# Fitting a minibinder to a BadM/Rrf2 family regulator

The surface this binder covers is built mostly from helices, with short stretches of loop alongside them. It mixes nonpolar alanine, leucine and isoleucine side chains with charged residues and exposed backbone. It belongs to the target, a BadM/Rrf2 family transcriptional regulator from Alphaproteobacteria.

Target sequence: MRLTQFTDFGLRALMRLAGAPDRAFATAELAREFGISRHHLAKVVARLASAGLVRTRRGGGGGLSLARPPEKITLGEVVRLLEADQALVECFATTGGGCTLLPDCRLKGRLARAEIAFLAELDRSTLADCAWKPRTA

Starting sequence of the 74-residue binder: SPNFDRAMINIASFAQALKEHPENVDFHVKFLRKKYSRKLNKKLLRDADKFVEDGILPKEMVEAAKKLLRKILQ

A model of the two together, with the target as the first chain:
Amino acid sequence: MRLTQFTDFGLRALMRLAGAPDRAFATAELAREFGISRHHLAKVVARLASAGLVRTRRGGGGGLSLARPPEKITLGEVVRLLEADQALVECFATTGGGCTLLPDCRLKGRLARAEIAFLAELDRSTLADCAWKPRTA
Amino acid sequence: SPNFDRAMINIASFAQALKEHPENVDFHVKFLRKKYSRKLNKKLLRDADKFVEDGILPKEMVEAAKKLLRKILQ
């Protein structure tokens, strides 16, 4: 099972914010730390803000910060919010999956339960448990 | 519609999360109301038992999803 690159960058951003919950981060700063384009990270930040996970403030003293305490945000919650438009397995793709064995395909039900179990395991960890800071030089 | 099964799997997954973290119910309801139209949520609640009949989700997960859908539709 594979998370999208979009969700990977979303998780990295959130773990970095959880590592310093008392400061705001410029998007350019985070893009530089992660080695990705500002444009790509801006799309990730917009989705995080839309999901209610981060706040953005305009201006020189502004930046990106968590909207909720990191100890109350589970990893499973983050993945659910970011992957809501994605099929984690092909059988549930927006094109209807294409399985010719439906509705009698027992594999689809087993894959759905596996996807739910994968996310349920991530519910056992919070952003605070996975908070990340770069090493000081 | 192509989004119907996916939406039900997602709602069932959120309902499982709420077993571990029931304090998140208002946040998840707010997200799901924005994500899925009221018309789609009504159809999901109406047809939820089909997912048991078709062997896609166990009864317990469908019942938890129905409880969450009722809160979404309040």
């Amino acid at each position: 099972m594979r998370l999208t690159q979009f969700t990977d960058f979303g998780l990295r951003a959130l773990m970095r914010l959880a590592g310093a919950p008392d400061r705001a981060f410029a998007t350019a700063e985070l893009a530089r730390e992660f080695g990705i384009s500002r444009h790509h990270l801006a799309k990730v930040v917009a989705r995080l803000a839309s999901a209610g996970l981060v706040r953005t403030r305009r201006g020189g003293g502004g930046g990106l910060s968590l909207a909720r305490p990191p100890e109350k945000i589970t990893l499973g919650e983050v993945v659910r919010l970011l992957e809501a438009d994605q099929a984690l397995v092909e059988c549930f793709a927006t094109t209807g999956g294409g399985c010719t064995l439906l509705p009698d395909c027992r594999l689809k039900g087993r894959l759905a339960r596996a996807e739910i179990a994968f996310l349920a395991e991530l519910d056992r960890s919070t952003l605070a448990d996975c908070a990340w800071k770069p090493r000081t030089a | 519609s192509p989004n119907f099964d996916r939406a039900m799997i997602n709602i069932a997954s959120f309902a499982q999360a709420l077993k571990e973290h029931p304090e998140n119910v208002d946040f998840h309801v707010k997200f799901l109301r924005k994500k899925y139209s009221r018309k789609l949520n009504k159809k999901l609640l109406r047809d939820a038992d089909k997912f048991v009949e078709d062997g896609i989700l166990p009864k317990e997960m469908v019942e938890a999803a129905k409880k969450l859908l009722r809160k979404i539709l309040q």

All structures and outcomes here are computed predictions, and none has been tested by experiment. Substitutions are always in the binder, and each design is built from and compared with the working design, meaning the best one so far.

## Helix 1 and a site on helix 2

Is the binder's predicted binding improved by p.Arg6Gln?

Result: It appears not; little changes. In helix 1, binder Arg6 rests against target Ala87. The neutral glutamine also reaches target Gln86 and Phe92, and forms hydrogen bonds with Glu115 and the backbone of Leu88 and Phe92. Elsewhere some contacts form and others disappear, including the bond from binder His21 to the backbone of target Asp123. Gains and losses may cancel, and Arg6 stays.

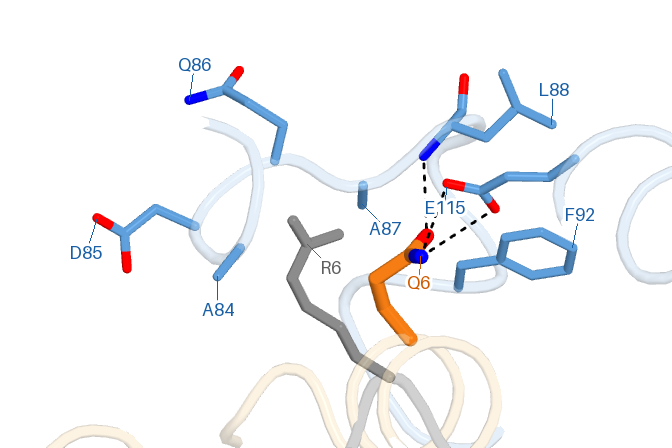
The p.Arg6Gln site, with the old side chain in gray, the new one in orange, and target residues including Ala87, Phe92 and Glu115 in blue. Here and below, any dashes link polar atoms that lie close in one sampled model; only those that persist from model to model count as bonds in the text.

Does p.Asn10Trp cost us anything in predicted binding to the target?

Result: Yes, some binding is expected to be lost. Binder Asn10, in helix 1, hydrogen bonds to the backbone of target Ala84. Tryptophan keeps that bond, adds another to the backbone of target Gln86, and presses against Arg80, Glu83, Ala84, Leu88 and Leu119. Touching more of the target does not help, perhaps because the large ring crowds the site. Asn10 stays.

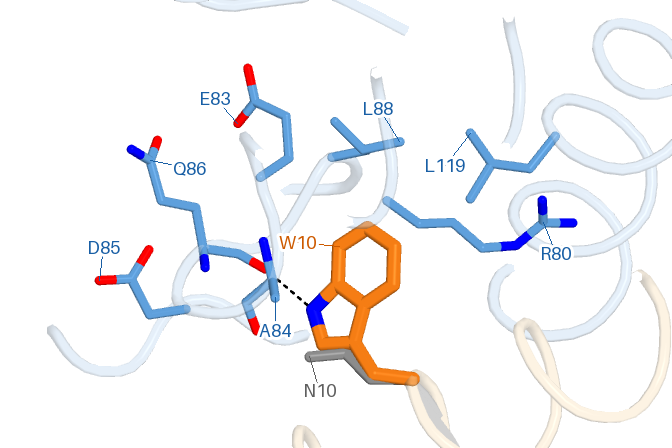
The p.Asn10Trp site beside target Arg80, Glu83, Ala84 and Gln86.

In terms of modelled binding, is p.Ser13Trp an improvement or a regression over the working design?

Result: A regression. Binder Ser13, a turn further along helix 1, hydrogen bonds to target Arg80 through both backbone and side chain. Tryptophan retains only the backbone bond and spreads over target Arg80, Glu83, Leu88, Glu115 and Leu119. Binder Gln16 gains hydrogen bonds, but binder Ile9 parts from target Ile116, suggesting that the bulk disturbs how the helix sits. Ser13 stays.

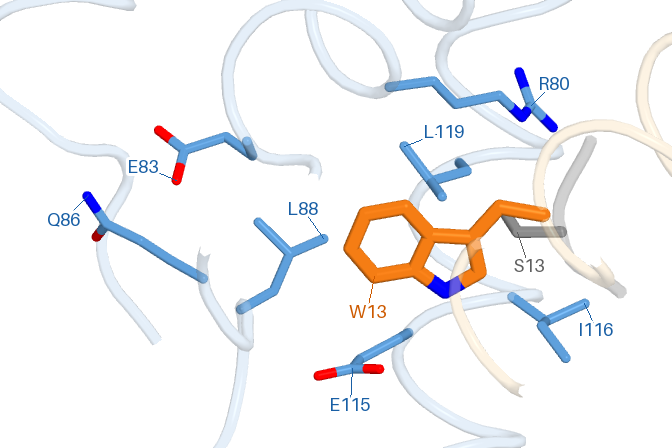
A view of p.Ser13Trp with target Arg80, Leu88, Glu115 and Leu119.

Is this binder improved by p.Ser13Glu?

Result: It appears not; predicted binding worsens greatly. Glutamate could in principle pair with target Arg80, the serine's partner, but this binder cannot be placed reliably on the target, so there are no new contacts to interpret. The substitution is dropped.

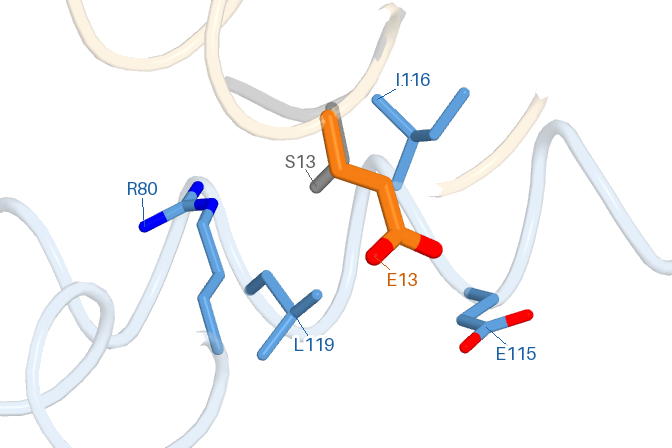
The p.Ser13Glu site with target Arg80, Glu115, Ile116 and Leu119.

Does p.His28Glu cost us anything in binding?

Result: No cost; computed binding roughly holds. Binder His28, in helix 2, only grazes target Glu77. Glutamate puts a second negative charge near that residue with no clear penalty, possibly because position 28 contributes little in this design. With nothing gained, His28 stays.

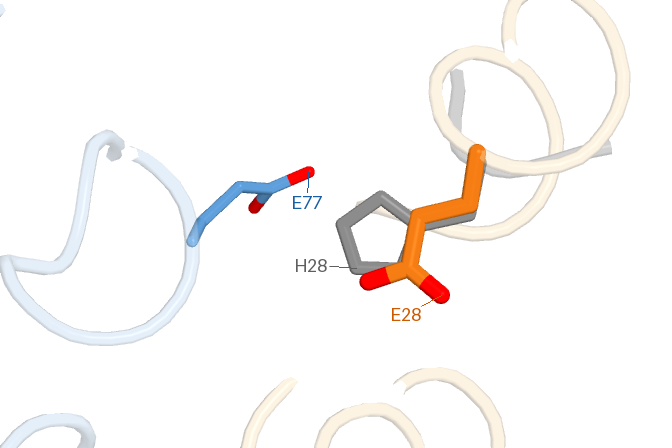
A close-up of p.His28Glu and target Glu77.

Is the p.Ser13Gln design an improvement or a regression in predicted binding?

Result: A large regression. Where binder Ser13 bonds to target Arg80, glutamine yields no trustworthy bound arrangement. Since glutamine is neutral, charge alone is unlikely to explain the glutamate result. All three replacements are larger than serine and lack its hydroxyl, which suggests that a small polar residue suits this site, though not why tryptophan suffers least. Ser13 stays.

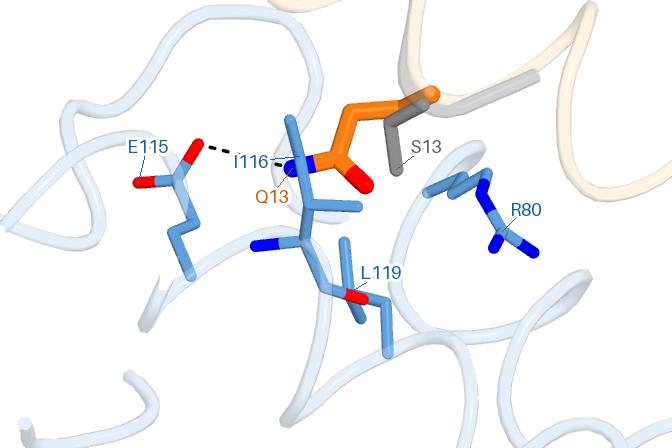
The p.Ser13Gln site with target Arg80, Glu115, Ile116 and Leu119.

## Around target Glu77 and Arg80

Is this binder improved by p.Ala17Tyr?

Result: It appears so; predicted binding strengthens. Binder Ala17, in helix 1, scarcely reaches target Arg80 and Asp123. Tyrosine lays its ring against target Glu77 and Arg80 and hydrogen bonds to Glu77, which now bonds to binder His28 too. A ring tipped with a hydroxyl can meet both the carbon stems and the polar ends of such residues. This seems to outweigh the contacts lost by binder Gln16 and His21, and Tyr17 joins the working design.

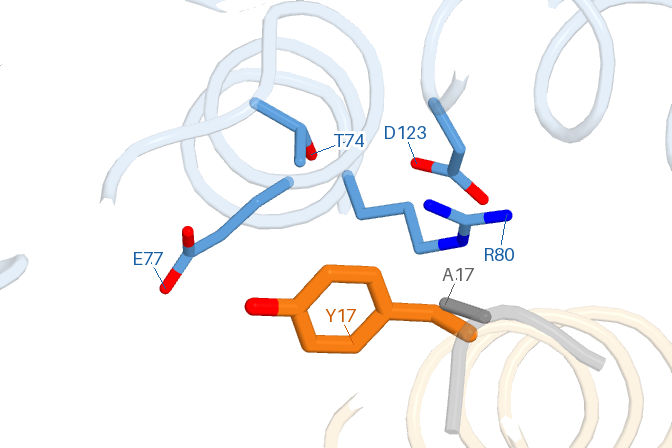
A view of p.Ala17Tyr with target Thr74, Glu77, Arg80 and Asp123.

Does p.Asn10Tyr cost us anything in binding?

Result: Yes, the predicted loss is large. Tyrosine preserves the asparagine's hydrogen bond to the backbone of target Ala84 and adds contact with target Arg80, Glu83 and Leu88. As with tryptophan, the bond survives while the design suffers, so aromatic bulk is a plausible cause. Asn10 stays.

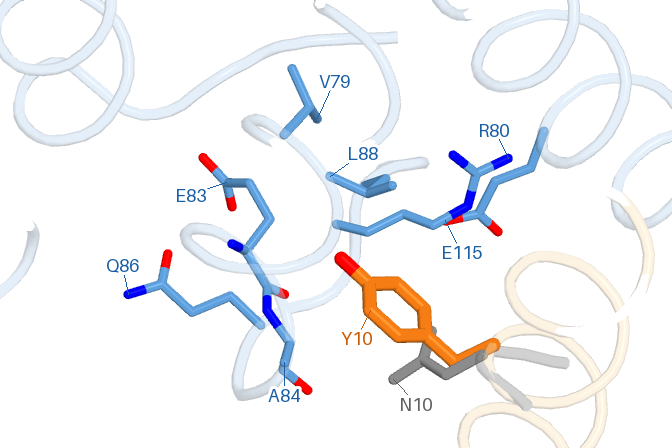
The p.Asn10Tyr site beside target Arg80, Glu83, Ala84 and Leu88.

In terms of computed binding, is p.Asn24Ile an improvement or a regression?

Result: A large regression. In the working design, binder loop residue Asn24 only brushes target Arg68 and Glu77. Isoleucine settles against Arg68, but binder Phe27 loses target Leu81 and binder Pro58 loses target Arg113. A branched, nonpolar residue may reshape the loop or sit poorly among these charges. Asn24 stays.

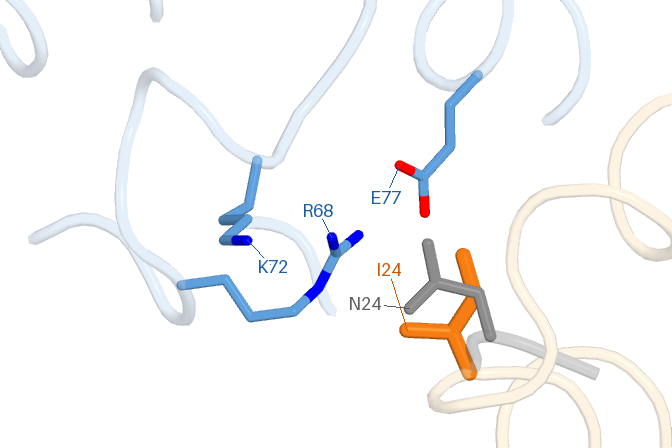
A close-up of p.Asn24Ile with target Arg68, Lys72 and Glu77.

Is this binder improved by p.His28Thr?

Result: It appears not; modelled binding worsens sharply. With Tyr17 in place, binder His28 both touches target Glu77 and hydrogen bonds to it. Threonine, probably too short, makes no lasting contact with the target. A position that tolerates change in one design can evidently matter more in another. His28 stays.

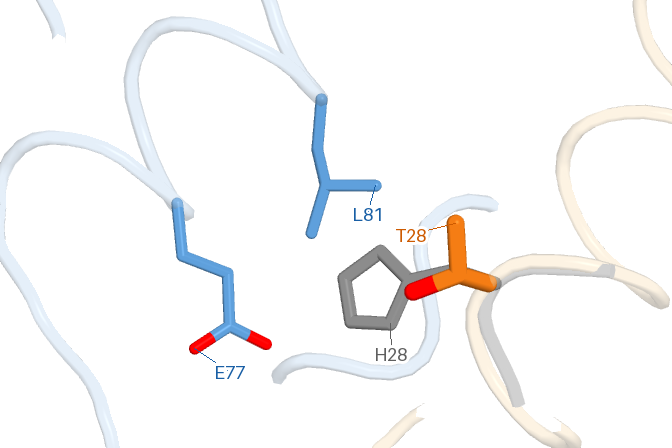
The p.His28Thr site with target Glu77 and Leu81.

Does p.His28Lys cost us anything in binding?

Result: Yes, a great deal of predicted binding is lost. Lysine replaces the histidine's hydrogen bond to target Glu77 with a salt bridge and touches target Leu81. However, it also brings positive charge close to target Arg68, and binder Phe27 comes away from Leu81. These costs may exceed the value of the salt bridge, and His28 stays.

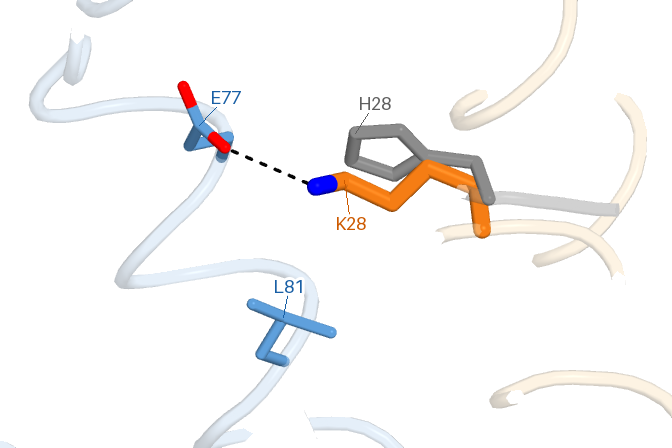
A view of p.His28Lys with target Glu77 and Leu81.

## The rim and neighboring sites

Is p.Lys34Asn an improvement or a regression over the working design?

Result: Neither; it is predicted to bind on par. Binder Lys34, in helix 2, bonds to the backbone of target Ser50 in the starting design but has no consistent partner in the working design. Asparagine finds none either, which probably explains the even outcome. Lys34 stays.

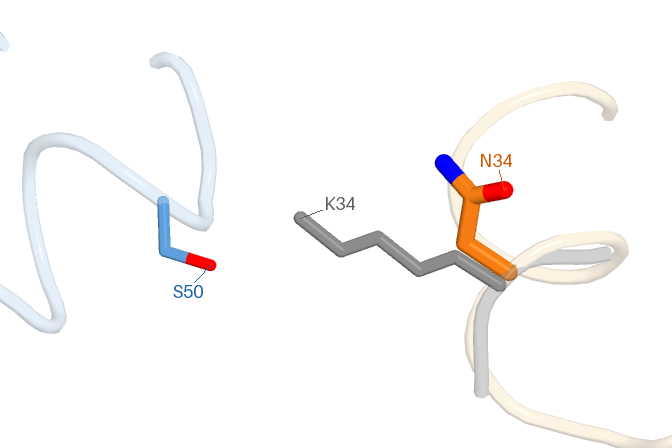
A close-up of p.Lys34Asn and target Ser50.

Is this binder improved by p.His21Thr?

Result: It appears not; predicted binding worsens. Binder loop residue His21 makes only glancing contact with target Thr74, and threonine holds no stable contact, while binder Ile9 gains one with target Phe92. These small changes do not explain the decline. His21 stays.

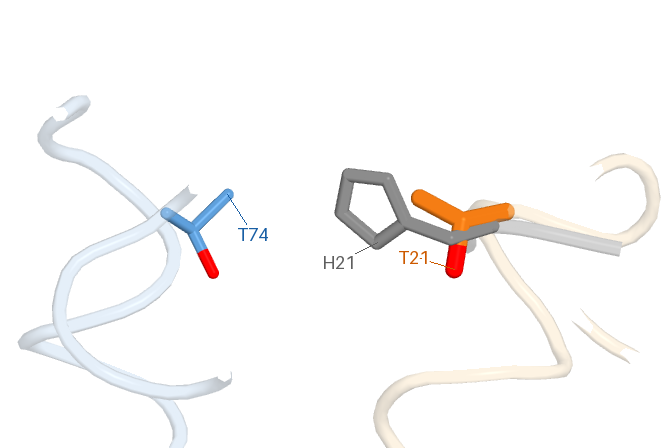
The p.His21Thr site with target Thr74.

Does p.Asn10Val + p.Phe31Ile + p.Met61Trp cost us anything in binding?

Result: Yes, computed binding falls steeply. Binder Val10 touches target Ala84 but cannot make the asparagine's side-chain hydrogen bond. In helix 2, binder Phe31 lies against target Leu81 and Ala84, whereas isoleucine only skims Ser50, Ala51 and Leu81. In helix 4, binder Trp61 keeps the methionine's contact with target Ile116 and adds Arg113. The lost bond and looser packing are likely suspects, but no single substitution can be blamed. All three are dropped.

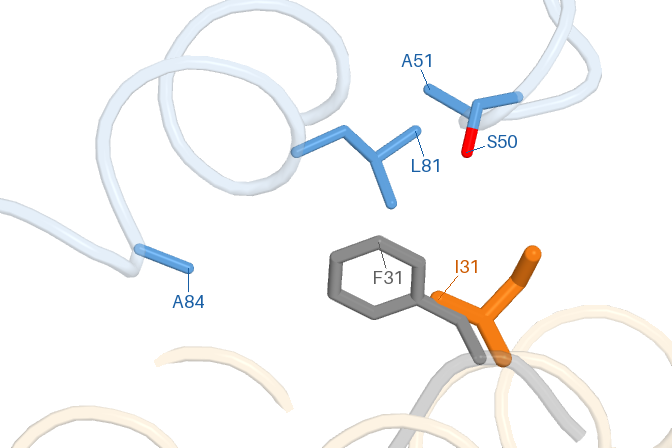
The p.Phe31Ile site with target Ser50, Ala51, Leu81 and Ala84.

In terms of expected binding, is p.Pro2Glu an improvement or a regression?

Result: Neither; it performs about equally. At the start of helix 1, binder Pro2 touches target Thr94. Glutamate gives up that contact and lies near the similarly charged target Glu90. Water around the end of the chain may soften the repulsion. Pro2 stays.

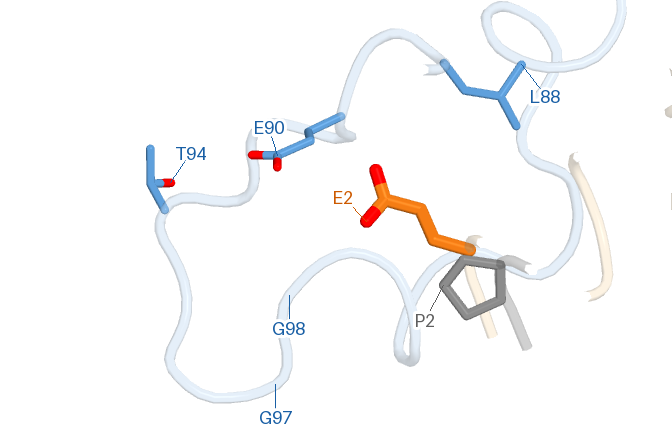
A view of p.Pro2Glu with target Leu88, Glu90 and Thr94.

## Around target Ala51, Arg68 and Leu81

Is this binder improved by p.Phe14Trp + p.Phe27Gln + p.His28Tyr?

Result: It appears so; modelled binding is stronger. In helix 1, binder Trp14 keeps the phenylalanine's contacts with target Arg80 and Leu81 and extends to Glu77. In helix 2, binder Gln27 trades the phenylalanine's contacts with target Gly52 and Leu81 for a hydrogen bond to the backbone of target Ala51. Binder Tyr28 bonds to target Glu77, as histidine does, but also bonds to Arg68 and leans on Leu81.

The larger rings may keep target Leu81 covered while the tyrosine hydroxyl, both a donor and an acceptor, serves two oppositely charged partners. This design cannot divide the credit, and all three substitutions enter the working design.

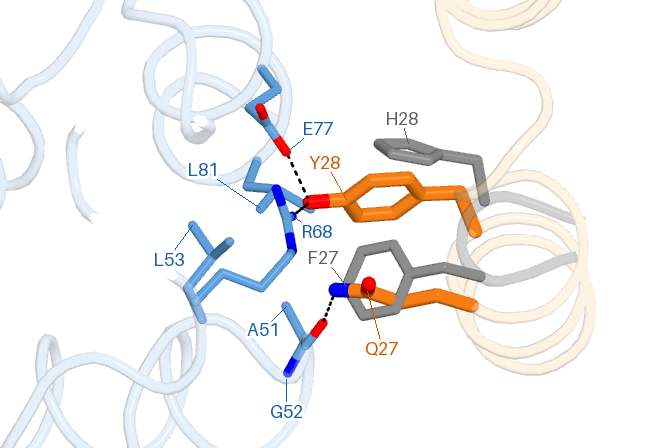
A close-up of p.Phe27Gln + p.His28Tyr with target Ala51, Gly52, Arg68, Glu77 and Leu81.

Does p.Phe31Tyr cost us anything in binding?

Result: No, it gains predicted binding. Binder Phe31 now contacts only target Leu81, and tyrosine keeps that contact while also reaching target Ala51. No new hydrogen bond appears, so the benefit may come from the slightly longer side chain fitting more closely. Tyr31 is carried forward.

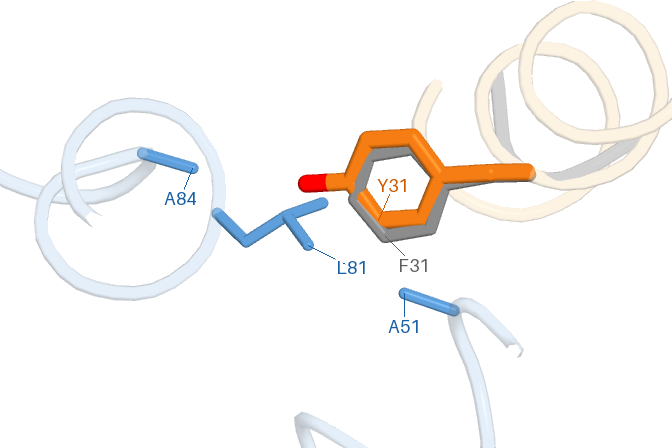
The p.Phe31Tyr site with target Ala51, Leu81 and Ala84.

In terms of predicted binding, is p.Gln27Phe an improvement or a regression over the working design?

Result: A regression. Binder Gln27 now hydrogen bonds to target Arg68 and to the backbone of target Ala51 and Gly52. The restored phenylalanine makes none of these bonds and hardly meets Ala51 and Gly52. This isolates position 27: with its present neighbors, glutamine is preferred, probably for its polar amide. Gln27 stays.

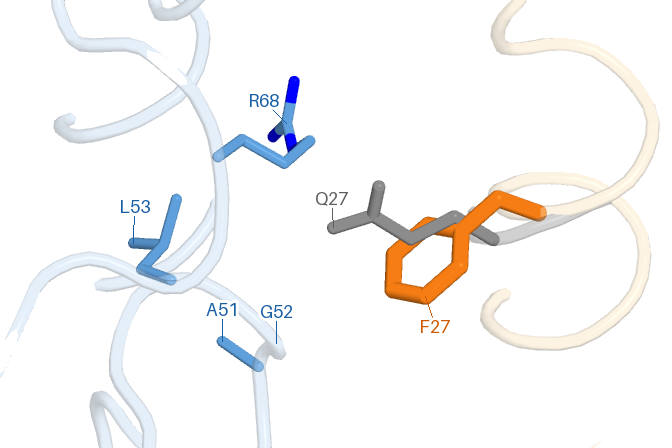
A view of p.Gln27Phe with target Ala51, Gly52, Leu53 and Arg68.

## The whole interface

The best design overall carries p.Phe14Trp + p.Ala17Tyr + p.Phe27Gln + p.His28Tyr + p.Phe31Tyr. It is predicted to bind far better than the starting design, and its interface is modelled with confidence.

Final binder sequence: SPNFDRAMINIASWAQYLKEHPENVDQYVKYLRKKYSRKLNKKLLRDADKFVEDGILPKEMVEAAKKLLRKILQ

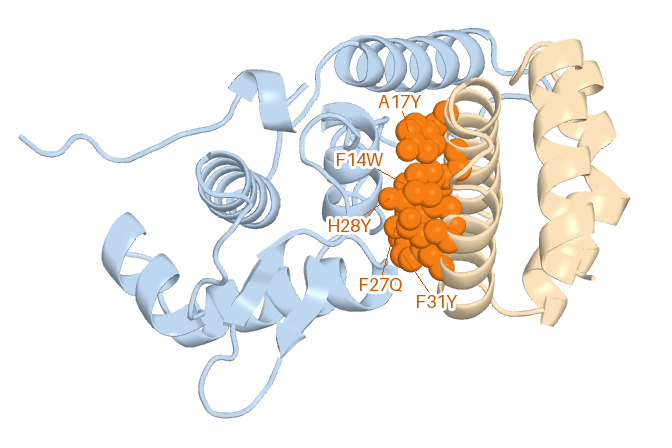
The final complex, with the target in pale blue, the binder in pale orange, and side chains that differ from the start as orange spheres.

The predictions favor a binder that covers target Glu77, Arg80 and Leu81 with aromatic side chains and supplies hydrogen bonds around them. Binder Tyr17, Tyr31 and the polar Gln27 each have support from a single substitution, while binder Trp14 and Tyr28 are supported only as part of a group.

Along helix 1, the predictions favor small polar residues at binder positions 10 and 13: asparagine for the backbone of target Ala84, and serine for target Arg80. Nonpolar binder Ile9 and Met61 cover target Ile116, and binder Asp5, Arg6 and Lys35 form salt bridges with target Lys108, Glu115 and Asp85, respectively. Of these five binder residues, only Arg6 is varied, and glutamine serves about as well.

The predictions argue against aromatic bulk at binder position 10, larger residues at 13, threonine at 21 and isoleucine at 24. They also disfavor threonine or lysine at 28 once Tyr17 is present, and phenylalanine at 27 among the final aromatic residues. Overall, they favor side chains whose size and polarity suit the whole neighborhood over those that simply touch more of the target.